The target was an alpha/beta hydrolase from Flavobacterium oreochromis, possibly a single domain of the enzyme.

Target sequence: MSSSLPKDYKFNFEIPLEEKFIPSFDGAVQHGLLFKVSKPKGIIFYLHGNAGNVLTWGGISKFYCSLGYDLFILDYRSFGKSDGVIQGEEQMLKDIEIVYNSVSKSYEKKI

Starting nanobody, numbered sequentially along the chain rather than by an antibody scheme: EVQLVESGGGVVQPGGSLRLSCVASRIIVKYNAMAWYRQTPGNQRDWLATINRYDIRKYADSVKGRFTVSRDNAKNTVYLQMNSLRPEDTALYYCRDIDGGYWGQGTLVTVSS

Predicted complex (target, then binder):
């Protein structure tokens, strides 16, 4: 799978962001971008399609953040800077659940 | 064939330290997510620590602050420094290439009181 990004790649989007690295159940570290607004109503957890990566999809941040939400975009395992290989739906759902719980813990409204 | 060879296991008293090594062949540790696991009889392998190709280091809560994962790219070797060892750390310790799915054969660590 060749959606990986260079180690020192720097994201240049208009909205302020943090890179998040979160270990999944088996130790594979998942990567995503957290776009932040000043007083968020909540967080949107965005699951992009099976093509591209957070660089490809990060442009949607302008729209969702304009609605007053923080936005997290996850790269599935083997995409972008995320580790590991995709072995099935159950594995991916475990990854998503773990990352969702980690990223959304401090928010009142979660979408 | 990818081979991962763990070494450095042994018997140590509680509170002691050990450094495990994992020498890799046919893969390059710099470009792969490498991780350590341990297993006790009758149980599944538990993840302990990962160092990935971006030098991100992550640890299971049970070992955070006591264990440190590192690598030496020139020697194609991954390390696990284990400090403040406890009897419950007694296990067979495995190195893994997460991206390739390859496992080593393990090195035994015994922490005896």
């Amino acid at each position: 799978m060749s959606s990986s990004l260079p180690k020192d790649y720097k994201f240049n989007f208009e909205i302020p962001l943090e890179e998040k690295f979160i270990p999944s159940f088996d130790g594979a570290v998942q990567h995503g971008l957290l776009f932040k607004v000043s007083k968020p109503k909540g967080i949107i957890f965005y699951l992009h399609g099976n093509a591209g990566n957070v660089l490809t999809w990060g442009g949607i941040s302008k729209f969702y953040c304009s609605l007053g939400y923080d936005l997290f975009i996850l790269d599935y395992r083997s995409f972008g800077k995320s580790d590991g290989v995709i072995q099935g739906e159950e594995q991916m759902l475990k990854d998503i659940e773990i990352v969702y719980n980690s990223v959304s813990k401090s928010y009142e409204k979660k979408i | 064939e990818v081979q991962l060879v763990e070494s450095g296991g042994g018997v140590v008293q509680p509170g002691g330290s050990l450094r495990l090594s994992c020498v890799a062949s046919r893969i390059i540790v710099k470009y792969n997510a490498m991780a350590w696991y341990r297993q006790t009889p009758g149980n599944q392998r538990d993840w302990l620590a990962t160092i990935n190709r971006y030098d991100i280091r992550k640890y299971a809560d049970s070992v955070k602050g006591r264990f440190t994962v590192s690598r030496d790219n020139a020697k194609n070797t991954v390390y696990l420094q284990m400090n403040s060892l406890r009897p419950e750390d007694t296990a067979l310790y495995y190195c893994r290439d997460i991206d390739g799915g390859y496992w080593g054969q393990g090195t035994l660590v015994t922490v005896s009181s």

All structures and outcomes described here were computational predictions, and none was tested experimentally.

The first candidate carried the replacement D99H in the binder's CDR3, and it scored below the starting design, which served as the reference. The original aspartate had formed a hydrogen bond with the backbone of target G84, but it also held a negative charge close to that of target D83. Histidine removed this unfavorable pairing, yet it gave up the hydrogen bond and rested against target V85 instead. The loss of the bond probably outweighed any electrostatic relief, and D99 was retained.

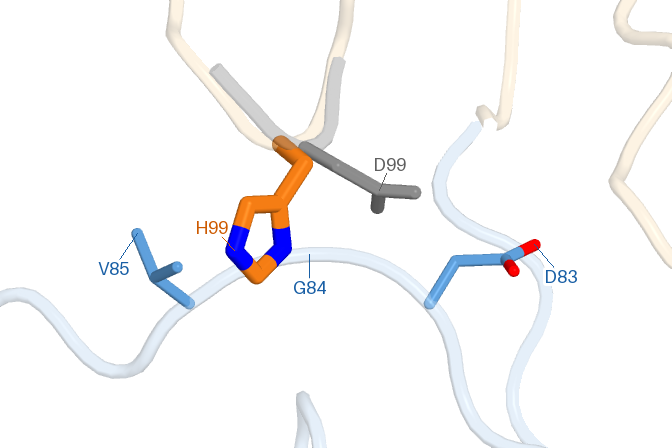
The D99H replacement beside target D83, G84 and V85, with the old side chain in gray, the new one in orange and the target's residues in blue. In every panel, a dashed line is a polar contact in that particular model; the text goes by what most predictions agree on, which may be fewer bonds.

With A33Y, in CDR1, the candidate fell far below the reference. The alanine's methyl group had lain against target D83, whereas the tyrosine variant could not be placed on the target with confidence. No new contacts could therefore be interpreted. A plausible explanation was that the binder approached the D83 loop too closely here to accommodate an aromatic ring.

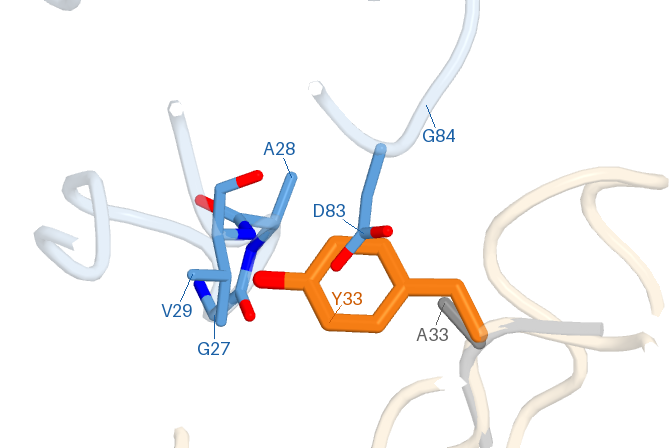
A33Y, with the variant superimposed on the earlier design's pose, near target G27, A28, V29, D83 and G84.

The D99L candidate was predicted to bind more weakly than the reference. Leucine branches at the same point as aspartate, and it remained in contact with target G84, but its hydrocarbon side chain cannot form hydrogen bonds. As with histidine, the repulsion from target D83 disappeared together with the bond to the G84 backbone. Nonpolar contact seemed a poor substitute for a polar interaction with this loop.

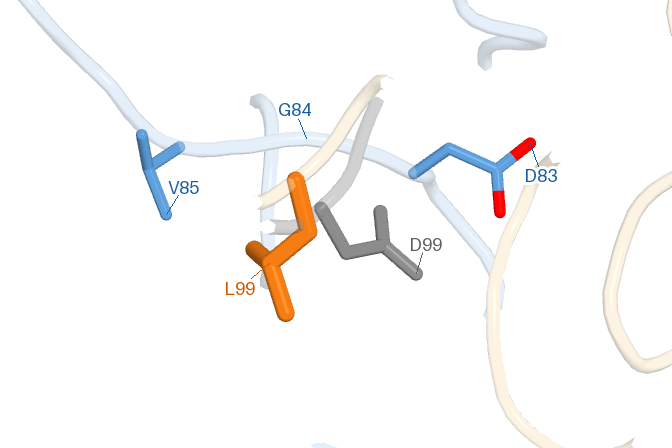
D99L shown with target D83, G84 and V85.

Serine at the same position, D99S, produced a score far below that of the reference. Where aspartate had engaged the backbone of target G84, this candidate yielded no reliable binding arrangement. Serine is neutral and can form hydrogen bonds, so these properties alone were evidently insufficient. Its shorter side chain may have been unable to reach the loop, although the uncertain structure left that unconfirmed.

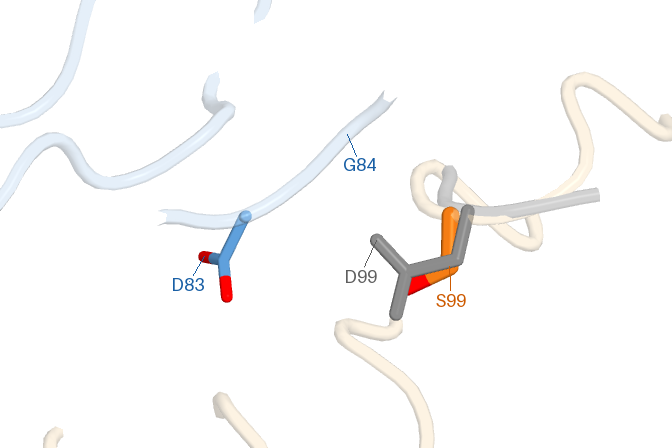
D99S shown with target D83 and G84.

The neighboring CDR3 replacement I98T led to much weaker predicted binding. Isoleucine had covered target G27 and A28, strand residues whose minimal side chains let a partner approach the backbone closely. Threonine kept the contact with A28 but lost that with G27. Both amino acids branch at the beta carbon, but threonine is shorter and more polar, which suggested that this patch needed the larger nonpolar surface. The reference kept I98.

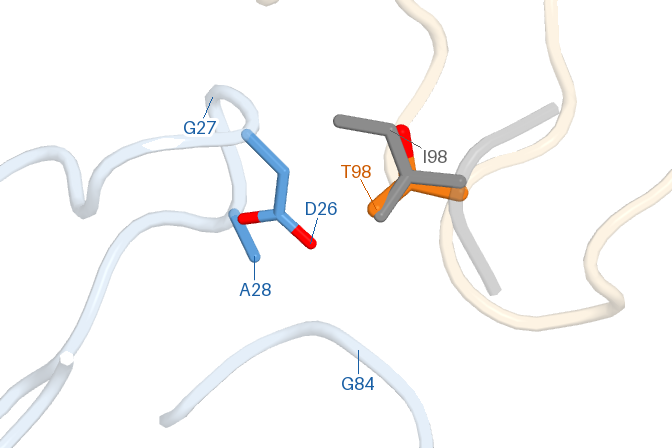
I98T shown with target D26, G27, A28 and G84.

In CDR2, the I56L candidate scored below the reference. Both the old isoleucine and the new leucine lay against the aromatic ring of F21, on a target strand, so the contacts did not explain the difference. The two side chains are isomers of similar hydrophobicity, and moving the branch point may have altered either the fit against the ring or the local shape of the binder.

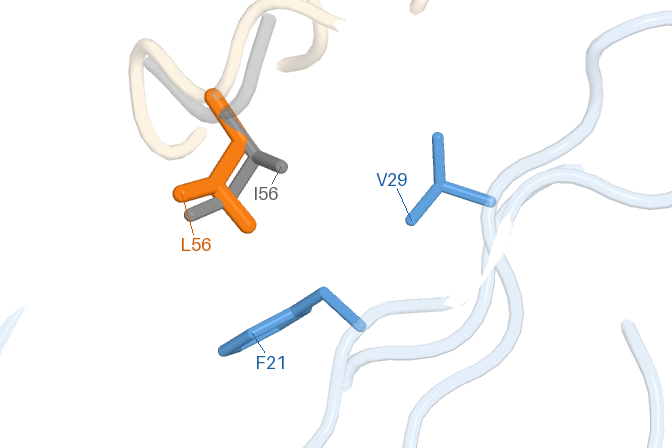
I56L shown with target F21 and V29.

Predicted binding was far weaker after N52Y, another CDR2 replacement. The asparagine had sat against target D83 and formed a hydrogen bond with it, an interaction well suited to an amide facing a carboxylate. With tyrosine, the position of the binder became uncertain. Tyrosine can also donate a hydrogen bond, but its hydroxyl lies at the far end of a rigid ring and probably could not occupy the place of the compact amide.

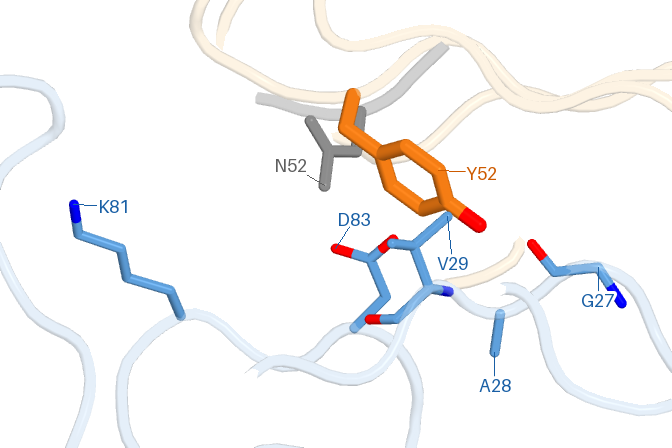
N52Y, with the variant overlaid on the earlier design's pose, near target G27, A28, V29, K81 and D83.

The R53Y candidate, also altered in CDR2, was predicted to bind more tightly than the reference. Arginine had formed a salt bridge with target D83 and a hydrogen bond with the backbone of target G80. Tyrosine made neither interaction and instead lay against K7, in a loop near the target's N-terminus. An aromatic ring can pair well with the long aliphatic portion of a lysine, whereas an exposed salt bridge often contributes little because both partners are already well solvated. Removing a positive charge from the vicinity of K7 may also have helped.

R53Y was carried forward, and this candidate became the reference. In its modelled complex, the adjacent binder residue Y54 bonded to the backbone of target K7 and contacted K7 and F21, having previously bonded to the backbone of L5 and contacted K7 and K81. Binder I56 now reached target V29 as well as F21. Some of the gain could thus have come from the adjustment of neighboring residues.

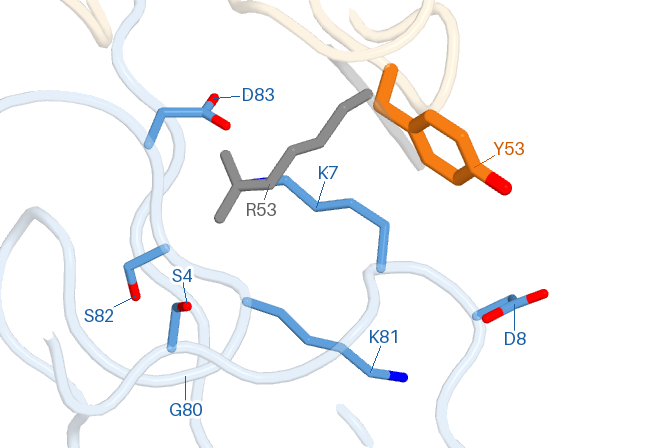
R53Y shown with target S4, K7, D8, G80, K81, S82 and D83.

Made on this new reference, N52K scored far below it. The asparagine's hydrogen bond to target D83 might in principle have been exchanged for a salt bridge, but no dependable model of the complex emerged. Lysine is long and flexible, and its charge is costly to bury. Like the tyrosine result, this suggested that a chemically suitable end group was of little use on a side chain of the wrong dimensions.

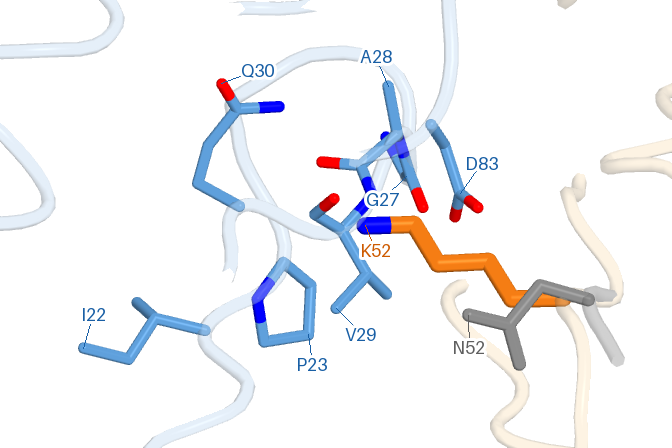
N52K, with the variant placed on the earlier design's pose, near target P23, G27, A28, V29 and D83.

The CDR2 replacement Y54R gave a candidate expected to bind much more weakly than the reference. Tyrosine had spanned target K7 and F21 while forming a hydrogen bond with the K7 backbone. Arginine preserved only the contact with F21. Binder Y53 acquired a hydrogen bond to the backbone of target K81, but this did not make up the deficit. The loss of the ring and of the hold on K7 was a likely cause, perhaps aggravated by placing a positive charge near the target's lysines.

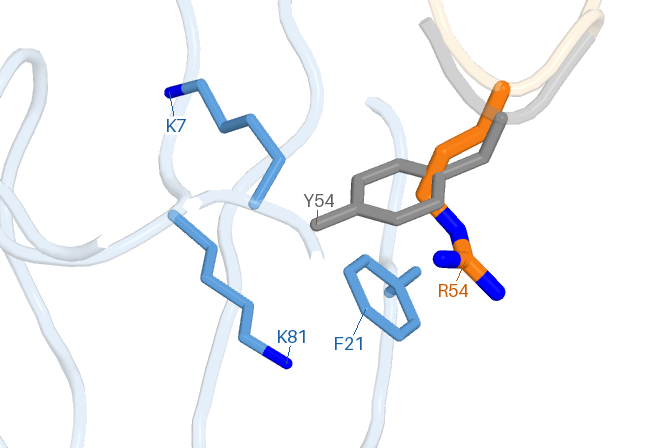
Y54R shown with target K7, F21 and K81.

Y54Q likewise scored far below the reference. The tyrosine's contacts with target K7 and F21 had no interpretable counterpart, because the glutamine variant was not confidently positioned. Glutamine offers hydrogen-bonding groups without a positive charge, so repulsion could not be the general explanation for losses at this site. The absence of a broad, rigid ring was common to both replacements.

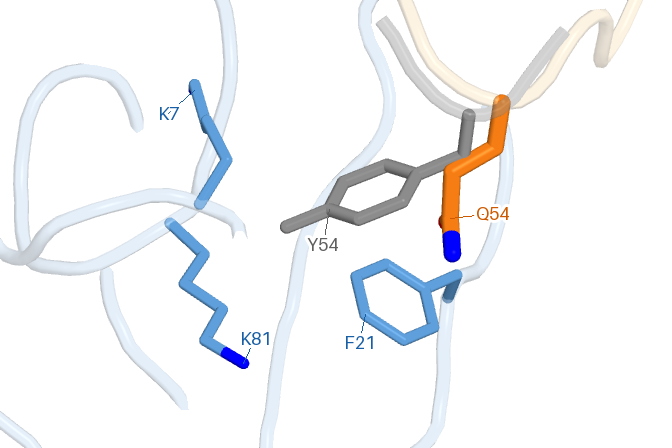
Y54Q shown with target K7, F21 and K81.

When methionine was introduced by Y54M, the score again dropped far below the reference. This candidate also lacked a trustworthy placement on the target. Methionine supplies a sizeable nonpolar side chain, but it is flexible and is a poor hydrogen-bonding partner. Hydrophobicity alone apparently could not reproduce the way tyrosine lay against target K7 and F21 and bonded to the backbone.

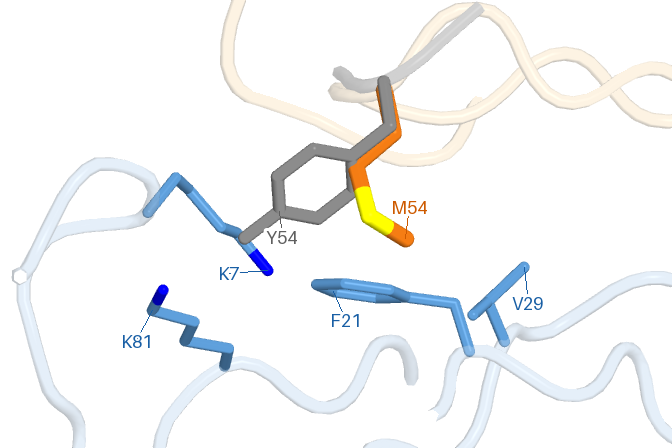
Y54M, with the variant superimposed on the earlier design's pose, near target K7, F21, V29 and K81.

The Y54F candidate was predicted to bind more weakly than the reference, though the decline was smaller than for the other replacements at this position. Phenylalanine stayed against target K7, lost the hydrogen bond to its backbone, and contacted K81 in place of F21. Since it differs from tyrosine only by the hydroxyl, the comparison helped to separate the roles of the two groups. The ring appeared to provide much of the benefit, while the hydroxyl probably added the backbone bond and helped to orient it. Y54 was kept.

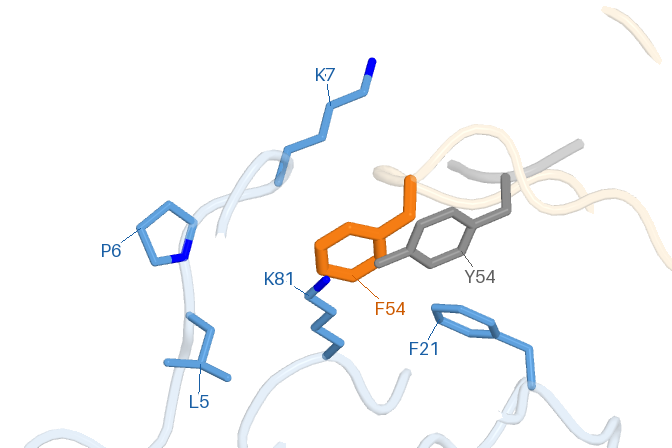
Y54F shown with target L5, P6, K7, F21 and K81.

For N52I, the predicted binding was much weaker than that of the reference. Isoleucine is closer to asparagine in length than tyrosine or lysine, but it has no polar group with which to continue the hydrogen bond to target D83, and the resulting complex was too uncertain to interpret. Covering a carboxylate with a branched hydrocarbon would be unfavorable, so a compact side chain probably needed the appropriate polarity as well.

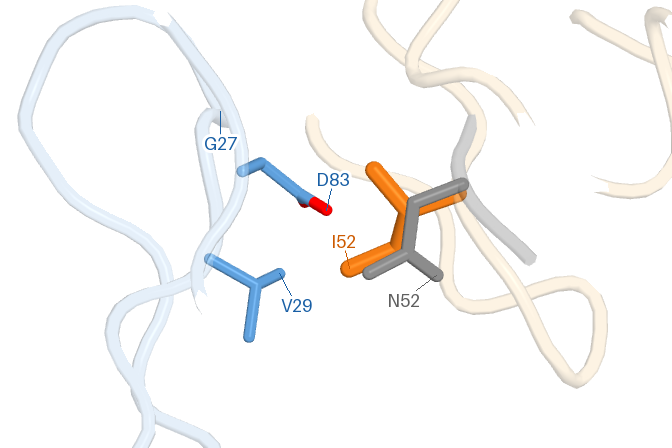
N52I, with the variant overlaid on the earlier design's pose, near target G27, V29 and D83.

A score far below the reference followed the replacement I56T. Threonine touched target F21 and V29, just as isoleucine had, so the identity of the partners did not account for the large decline. It did, however, present less nonpolar surface and bring a hydroxyl to a hydrophobic patch. Taken with the earlier leucine result, this suggested that the position depended on both the hydrophobic bulk and the particular shape of isoleucine.

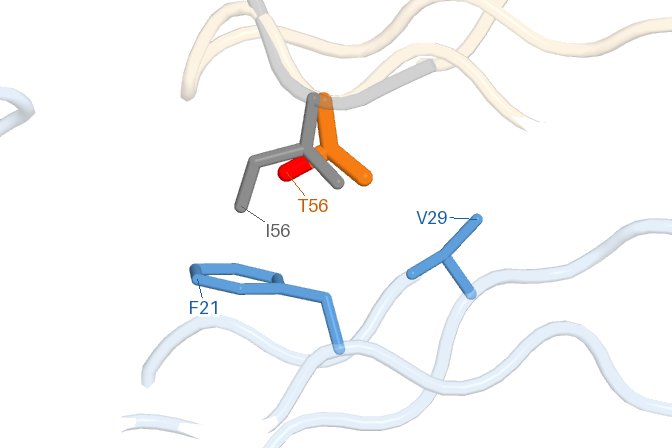
I56T beside target F21 and V29, with the old binder superimposed on the new pose.

The N52S candidate was also predicted to bind far more weakly. Serine lost the hydrogen bond and the contact with target D83, and lay against V29 instead. Other binder residues shifted: Y54 gained a contact with target V29 and a hydrogen bond to the K81 backbone, and I56 reached target P23. These additions did not compensate, which showed that new contacts need not mean a better interface. Serine was probably too short to engage D83, leaving asparagine as the only residue tested here that combined suitable reach and polarity.

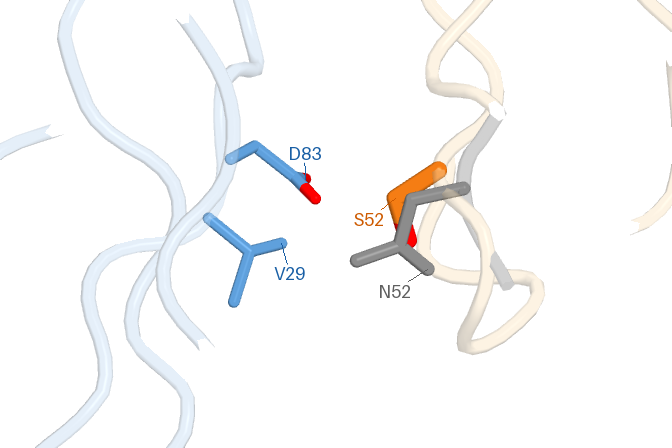
N52S shown with target V29 and D83.

With D99N in CDR3, the candidate scored above the reference. Asparagine preserved the hydrogen bond to the backbone of target G84, and it also settled against target D83 and formed a hydrogen bond with it. Exchanging a carboxylate for an amide of nearly the same shape had turned a like-charge neighbor into a bonding partner. Histidine, leucine and serine, tested before R53Y was adopted, had also removed the charge, but none had been seen to retain the G84 bond. The benefit therefore seemed to require neutralizing the side chain while conserving its geometry. D99N was carried forward.

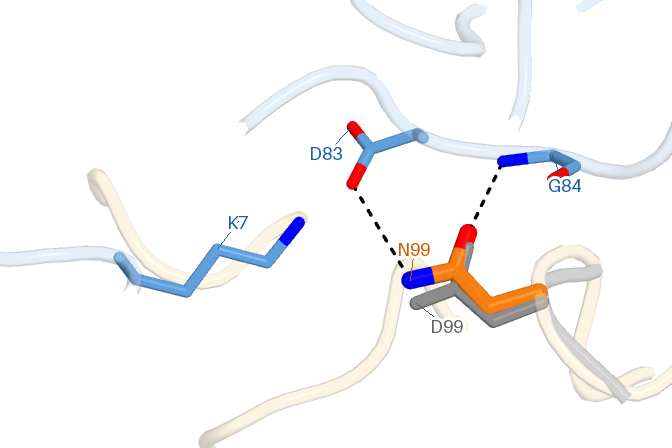
D99N shown with target K7, D83 and G84.

The best design overall combined R53Y and D99N. It scored far above the starting nanobody, although its interface was predicted with only moderate confidence.

Final sequence: EVQLVESGGGVVQPGGSLRLSCVASRIIVKYNAMAWYRQTPGNQRDWLATINYYDIRKYADSVKGRFTVSRDNAKNTVYLQMNSLRPEDTALYYCRDINGGYWGQGTLVTVSS

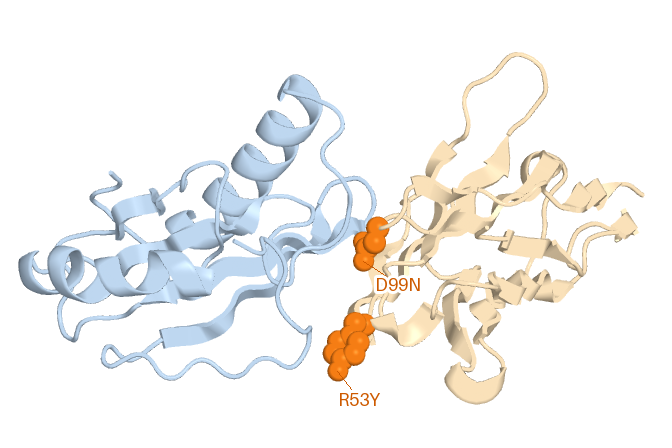
The whole final complex, with the target in pale blue, the binder in pale orange and the side chains that differed from the start as orange spheres.

Taken together, the predictions favored a binder that met the target's D83 and G84 loop with compact, neutral side chains. Asparagine was preferred at binder positions 52 and 99, where it could bond to D83 and, from position 99, to the G84 backbone, and the small A33 suited the close approach to the same loop. Around target K7 the preference was for aromatic rings, with tyrosine at both 53 and 54, the latter also reaching F21 and bonding to the K7 backbone. Isoleucine was favored at 56, against target F21 and V29, and over threonine at 98, although I98 was no longer among the contacts in the final model. Binder W47, T50 and K58 completed the interface along target P23 to G27, but they were never varied, so their preferences remained unknown.

The predictions argued against an acidic side chain beside target D83, a large ring at binder position 33, non-aromatic residues at 54, and smaller polar substitutes for either isoleucine. They also disfavored side chains at 52 and 99 that departed from the length and hydrogen-bonding ability of asparagine, even when their charge or polarity appeared appropriate.